# Side-chain replacements in a minibinder for a TerB family protein

The target is a TerB family tellurite resistance protein from Treponema, or possibly one domain of it.

Target sequence: MYLNRLSGEQKELFLDLCIHASKADGIFAEEEKQYIQQYCIEMQLETVRYSAQNNLENVIKKITEVSTDIDLKIILFEIAALVLSDNTFDKQEQNLVDKLTVAFQLGADFKEKALTQLKNLMNVYGEVNRLLFESV

Starting binder sequence: NKKKKRKKYIKKFIKFLEKRVKKAIKKVGGKPLTEEDESKLNILKRSEKFAKEILNSGNVEPSSDWLLFRLGFIAEMAISALEKRLQ

A model of the two together, with the target as the first chain:
Amino acid sequence: MYLNRLSGEQKELFLDLCIHASKADGIFAEEEKQYIQQYCIEMQLETVRYSAQNNLENVIKKITEVSTDIDLKIILFEIAALVLSDNTFDKQEQNLVDKLTVAFQLGADFKEKALTQLKNLMNVYGEVNRLLFESV
Amino acid sequence: NKKKKRKKYIKKFIKFLEKRVKKAIKKVGGKPLTEEDESKLNILKRSEKFAKEILNSGNVEPSSDWLLFRLGFIAEMAISALEKRLQ
Repeated sequence: MYLNRLSGEQKELFLDLCIHASKADGIFAEEEKQYIQQYCIEMQLETVRYSAQNNLENVIKKITEVSTDIDLKIILFEIAALVLSDNTFDKQEQNLVDKLTVAFQLGADFKEKALTQLKNLMNVYGEVNRLLFESV
Repeated sequence: NKKKKRKKYIKKFIKFLEKRVKKAIKKVGGKPLTEEDESKLNILKRSEKFAKEILNSGNVEPSSDWLLFRLGFIAEMAISALEKRLQ
């Protein structure tokens, strides 16, 4: 649970990023709202919001100013998880993840490894859930 | 059809999580708590509400089960912390 390591300011900025990522194609899907709700529970943010307080450029500037390299890796990792949630990683979501990778000074290698590990995690938990809850 | 079965198992996990959290909230039962313990109880109450909303909507994507297992882990940590305080 990496999100709880973030400061209160970082958590609000991360939430803004989630909202921008979710609206990148103009549609705010129910699945993405469920991710945001859960992220707010994990971060212990009392209020769940679906409207960004800062535009994307200001969010990126502020979050890089207040974050360590490890924090930026965590943030990129969790944004990638959000955009993978509907199994449709469209071009606008890819462009956003690429933009963040550059802005956070993380290499394309880190991004590709993160996407690979996220897909592996999703598959492993799916198989565990099947194992536990299927009939014997 | 693997996707339909995966959604079925995700719903079973969510029902399990809801029951687990609801039982833990009942055990606390209005006992006086510190601010830290109230924060843990709030996590459980929000988790229960979230689980109920997912079950009522029926909107579950197959890729979300790892996220919901994360919620289960956070809920179990909160339950463990509260149980230690009440003993």

All structures and binding outcomes here are computed predictions, not laboratory measurements.

## Binder helix 3

The first variant makes the replacement F73I in binder helix 3, and is predicted to bind about as well as the baseline, the best design so far. F73 rests against the target's M1, while isoleucine finds no lasting partner. That contact seems to contribute little, and F73 stays.

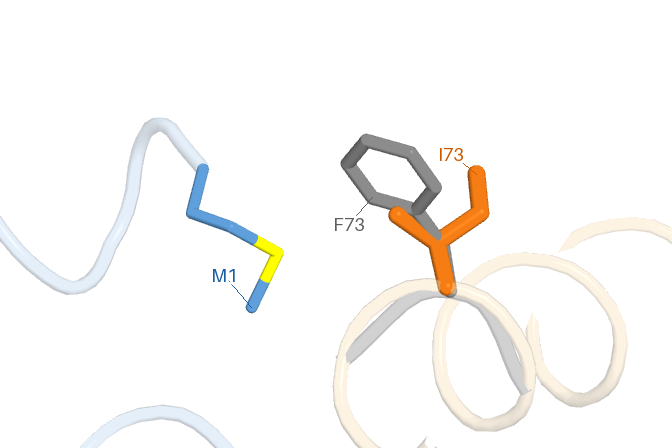
F73I beside target M1, with the old side chain gray, the new one orange and target residues blue. The close-ups each come from a single predicted structure, whose polar contacts are dashed; the text follows the consensus of the predictions, so the two can differ.

R70L, in the same helix, is predicted to bind far worse. R70 touches the target's M1 and forms salt bridges with its E42 and E78. With leucine, the complex cannot be modelled reliably, plausibly because a short, neutral side chain leaves both carboxylates without their positive partner.

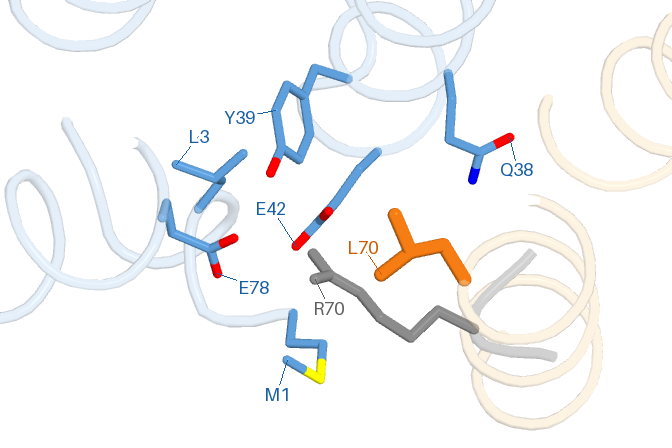
R70L with target M1, E42 and E78.

Pairing R70P with I74V also gives far worse predicted binding. Again no reliable complex emerges to replace the R70 salt bridges and the packing of I74 on target M1 and E42. Proline lacks a charge and tends to disrupt helices, though valine's share of the loss is unknown.

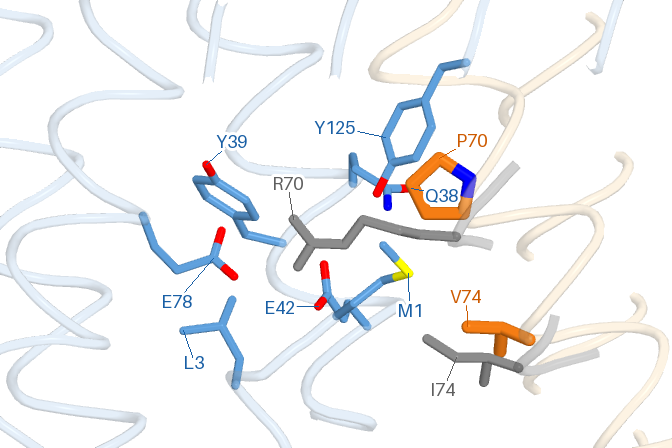
R70P and I74V with target M1, E42 and E78.

With W66L, still in helix 3, the design is predicted to bind better. Tryptophan spans the target's A81, L118, L121, M122 and Y125, whereas leucine touches only M122 and Y125. Hydrogen bonds shift elsewhere, with the side chains of binder S57 and N59 now engaging target Q34. The smaller hydrophobic residue may let the binder settle more comfortably. This variant becomes the baseline.

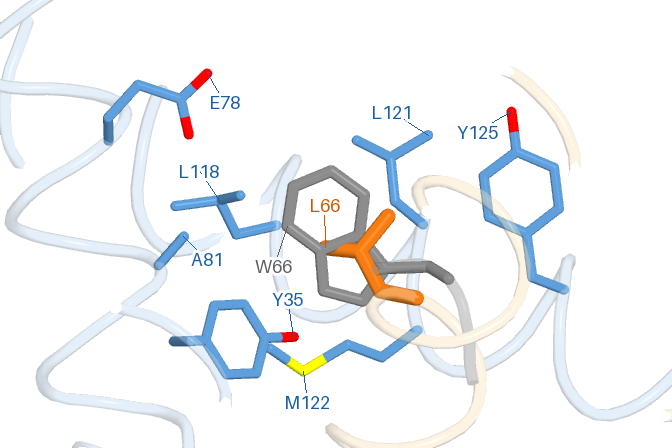
W66L with target A81, L118, L121, M122 and Y125.

## Binder helices 2 and 3 and the loop between them

R46M, in helix 2, is predicted to bind worse. Arginine lies against target I41 and hydrogen-bonds to the backbone of target L45. Methionine keeps the I41 contact and adds one with the target's E46, but its side chain cannot donate a hydrogen bond, which probably explains the loss.

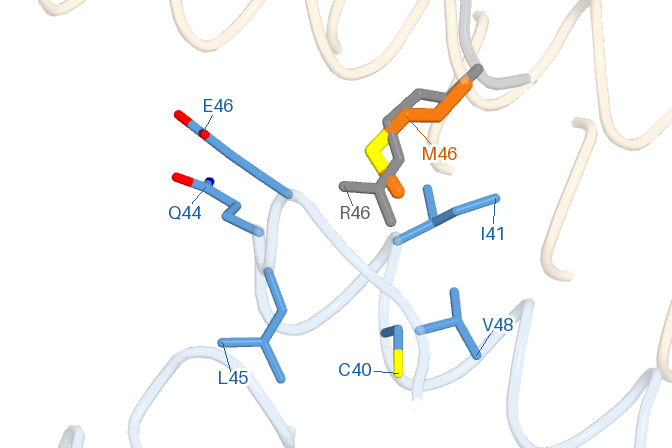
R46M with target I41, L45 and E46.

One turn along, F50I is also predicted to bind worse. The phenyl ring covers the target's Q34, Q37, Q38 and I41, while isoleucine reaches only Q37 and Q38. Binder S39 and I43 also lose touch with target Q44. A broad ring seems to suit this stretch of helix, where even glutamines offer carbon atoms to pack against.

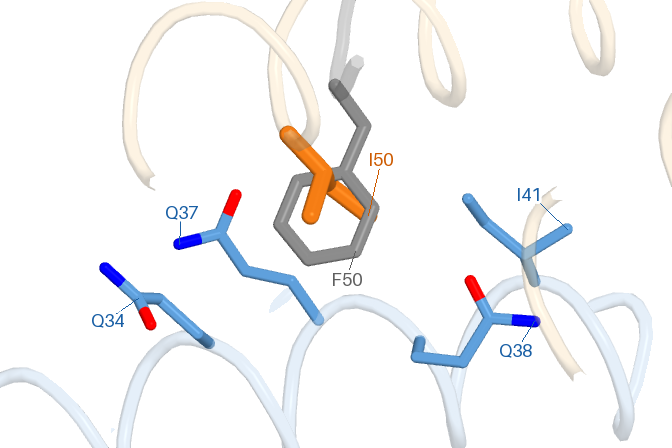
F50I with target Q34, Q37, Q38 and I41.

Predicted binding is far worse with L67V in helix 3. Leucine nestles against target Q34, Y35 and Q38, and the shorter valine misses Q34. The backbone of binder S63 also loses its hydrogen bond to target Y35, suggesting that position 67 helps seat the neighbouring loop.

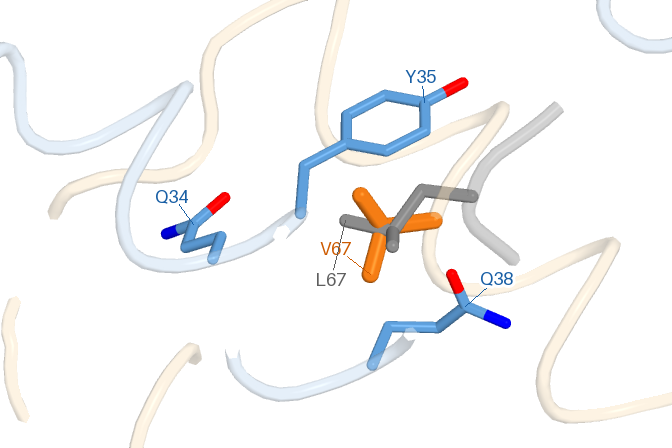
L67V with target Q34, Y35 and Q38.

In that loop, E61G leaves predicted binding essentially unchanged. Glycine removes both the packing against target E31 and the closeness of two negative charges, and binder N59 loses a hydrogen bond to target Q34. Relief from repulsion may offset the lost contacts. The baseline keeps E61.

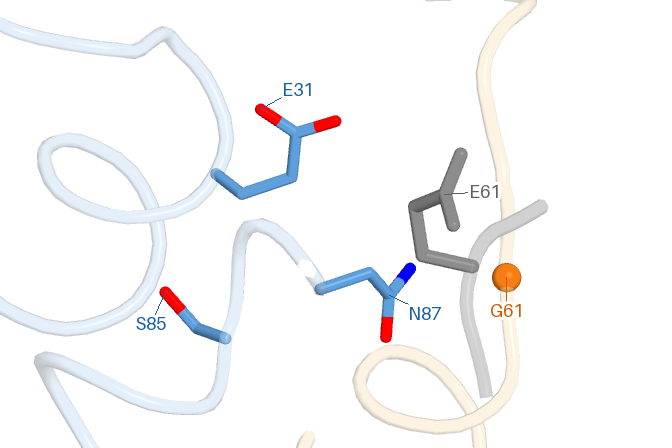
E61G with target E31.

L67I is predicted to bind far worse. Isoleucine touches the same target residues as leucine, Q34, Y35 and Q38, yet the bond from binder S63 to Y35 disappears again. Both isoleucine and valine branch right next to the backbone, a shape less favorable in helices, so shape probably matters more here than hydrophobicity alone.

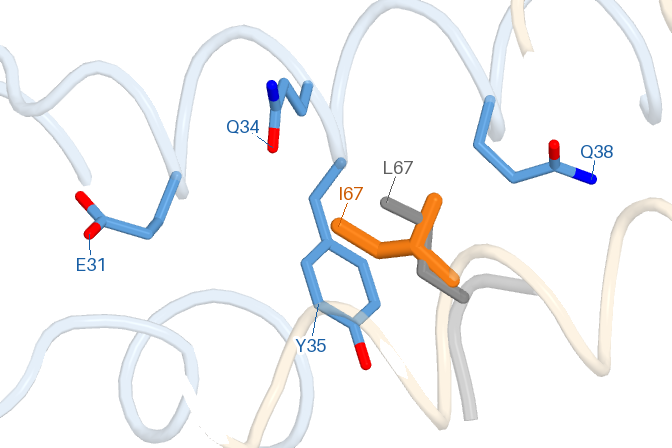
L67I with target Q34, Y35 and Q38.

R70L, now on the baseline containing L66, is again predicted to bind far worse. Arginine here lies along target M1, Q38 and Y39 and still pairs with E42 and E78. Leucine yields no trustworthy complex, so the gain at position 66 does not appear to make those salt bridges dispensable.

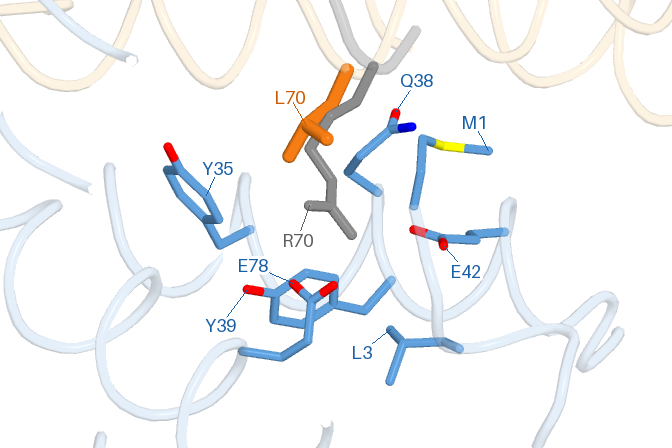
R70L with target M1, Q38, Y39, E42 and E78.

A variant combining R46Q in helix 2 with L71F in helix 3 is predicted to bind far worse. Glutamine keeps arginine's contact with target I41 but, like methionine, lacks the bond to the L45 backbone. Phenylalanine meets target Q38 as leucine does. Binder S57, N59 and S63 lose hydrogen bonds too, and the damage cannot be assigned to either replacement alone.

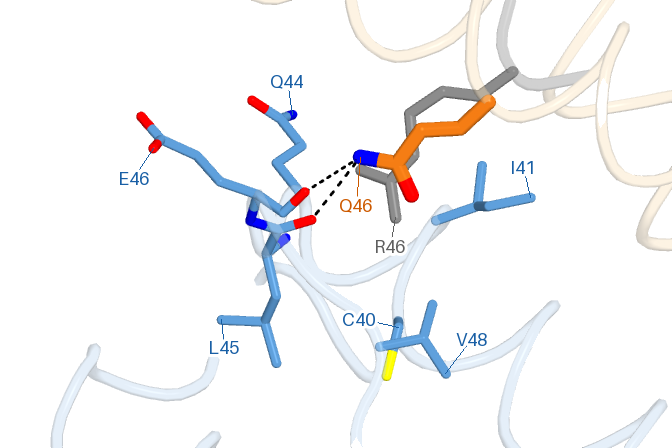
R46Q with target I41 and L45.

K40V, in helix 2, is predicted to bind worse. Neither residue holds a steady contact with the target, so direct interactions do not explain this. Nearby, binder S39 loses its hydrogen bond to target Q44, perhaps because valine subtly disturbs the helix.

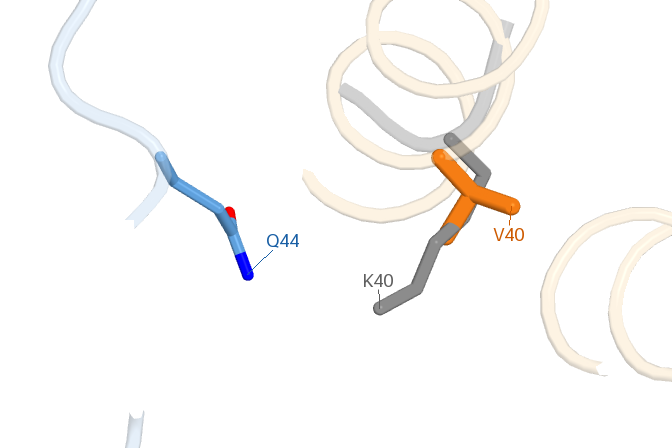
K40V with target Q44.

The next variant joins P62A in the loop with I74T in helix 3, and is predicted to bind better. Proline only grazes target M122, whereas alanine sits against target E30 and E31. Isoleucine only brushes target Q38 and I41, whereas threonine hydrogen-bonds to Q38 and E42, a natural role for a hydroxyl on a polar surface. Binder S63 also takes over from S57 and N59 in bonding to target Q34. Either replacement could be responsible, and both enter the baseline.

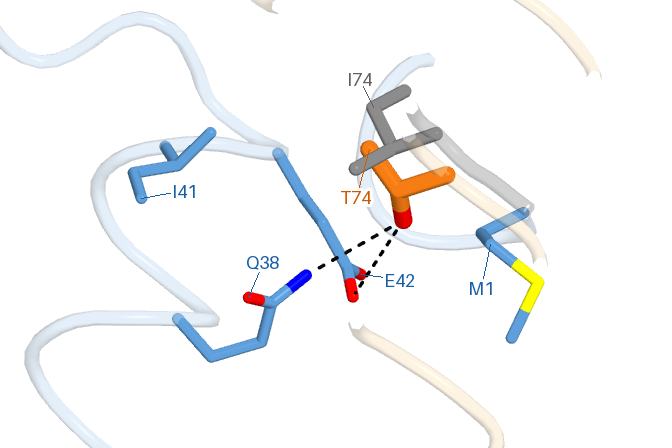
I74T with target Q38, I41 and E42.

## Binder helix 1 and the target's C-terminal end

K12Q makes no appreciable difference to predicted binding. Glutamine lies against target F133 as lysine does, but gives up a hydrogen bond to target S135. That bond at the chain's tip appears expendable, and K12 remains.

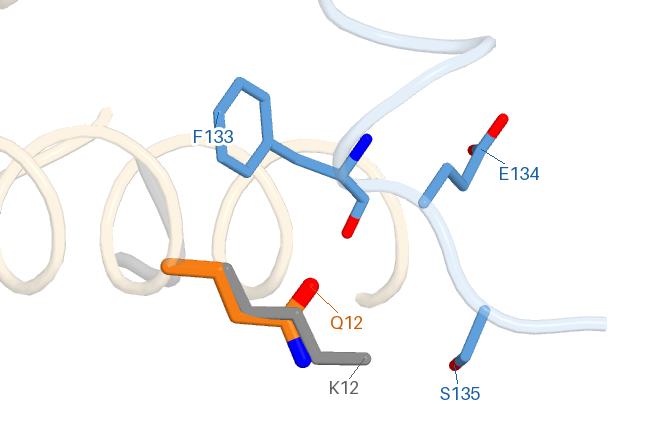
K12Q with target F133 and S135.

Y9R is predicted to bind better. Both side chains stretch across the target's N129, R130, F133 and E134, but the hydrogen bond moves from R130 to N129. Arginine's length and hydrogen-bond donors may suit this largely polar patch, enough to outweigh its closeness to the positive R130. R9 joins the baseline.

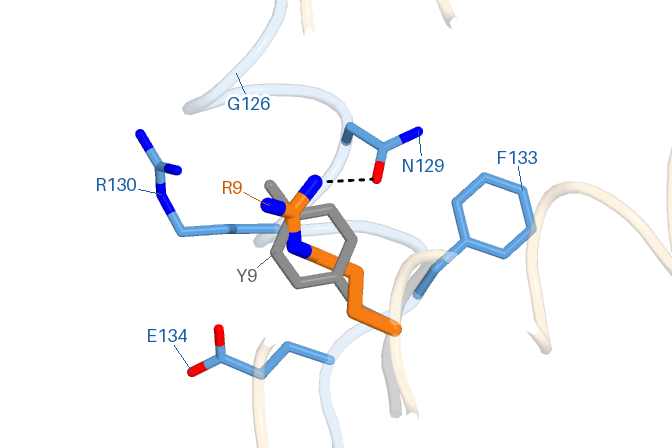
Y9R with target N129, R130, F133 and E134.

## Around the target's Q34, Q38 and M1

Together, R6W in helix 1 and S64N in the loop are predicted to bind worse. Position 6 has no steady target contact with either side chain. Serine sits against target S85, while asparagine only skims target Q34, and the backbones of binder N59 and S63 lose their bonds to Q34. A displaced loop is a plausible cause, though neither replacement is tested alone.

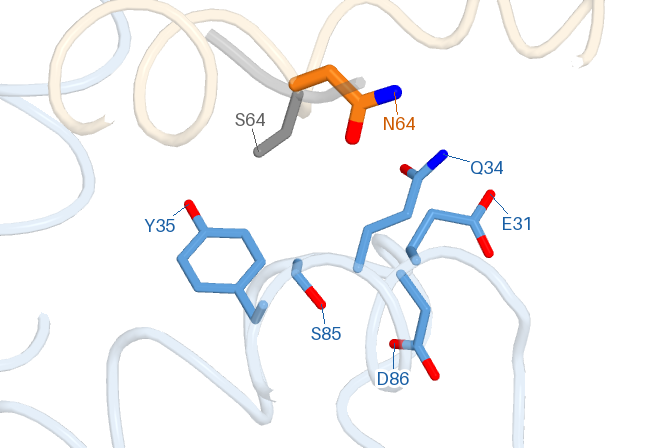
S64N with target Q34 and S85.

With I54Q in helix 2 and R70T in helix 3, the design is predicted to bind far worse. Glutamine keeps isoleucine's packing on target Q34 and adds a hydrogen bond to it. Threonine still touches target Q38 but loses arginine's contacts with Y35 and Y39 and its salt bridges to E42 and E78. Given the R70L results, position 70 is the likelier cause.

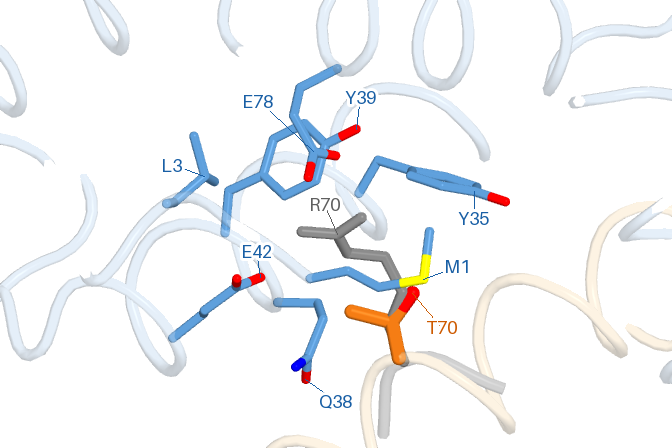
R70T with target Y35, Q38, Y39, E42 and E78.

F69W, in helix 3, is predicted to bind about the same. Both rings contact target M1, L121 and Y125, so the extra bulk seems tolerated but finds no new partner. F69 stays.

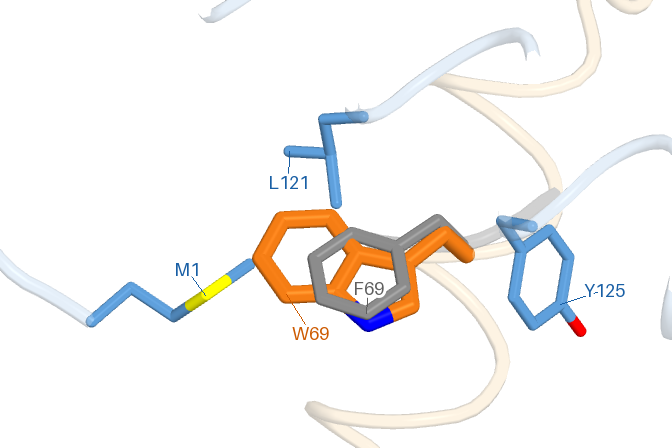
F69W with target M1, L121 and Y125.

## The final interface

The best design carries Y9R, P62A, W66L and I74T. It is predicted to bind far better than the starting design, and its interface is modelled with confidence.

Final binder sequence: NKKKKRKKRIKKFIKFLEKRVKKAIKKVGGKPLTEEDESKLNILKRSEKFAKEILNSGNVEASSDLLLFRLGFTAEMAISALEKRLQ

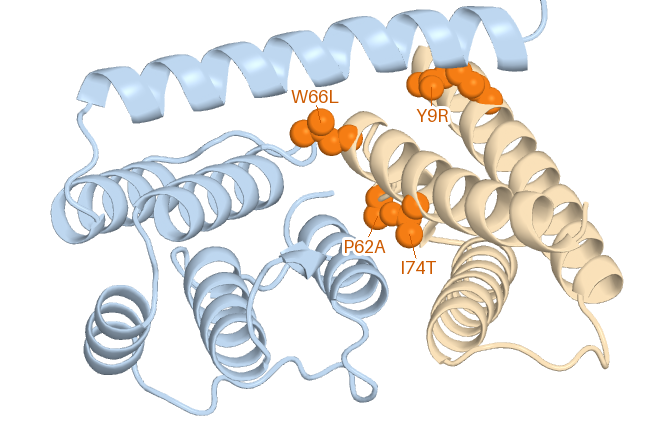
The final complex, with the target pale blue, the binder pale orange and side chains that differ from the start as orange spheres.

The predictions favor an interface centred on binder helix 3. Position 70 calls for a long, positive side chain, arginine, reaching target E42 and E78. Position 67 needs leucine's shape against target Q34, Y35 and Q38, and position 66 prefers leucine to tryptophan near target M122. Threonine at 74, bonding to target Q38 and E42, is favored together with alanine at 62.

On helix 2, the predictions favor an aromatic ring at 50 and arginine at 46, which reaches the target's L45 backbone. On helix 1, they favor arginine at 9, beside target N129. Positions 12, 61, 69 and 73 each tolerate the one replacement tried.

In these models, the changes to avoid are neutral residues at 70, valine or isoleucine at 67, isoleucine at 50, losing the hydrogen-bond donor at 46, and valine at 40, even though that position makes no steady contact with the target.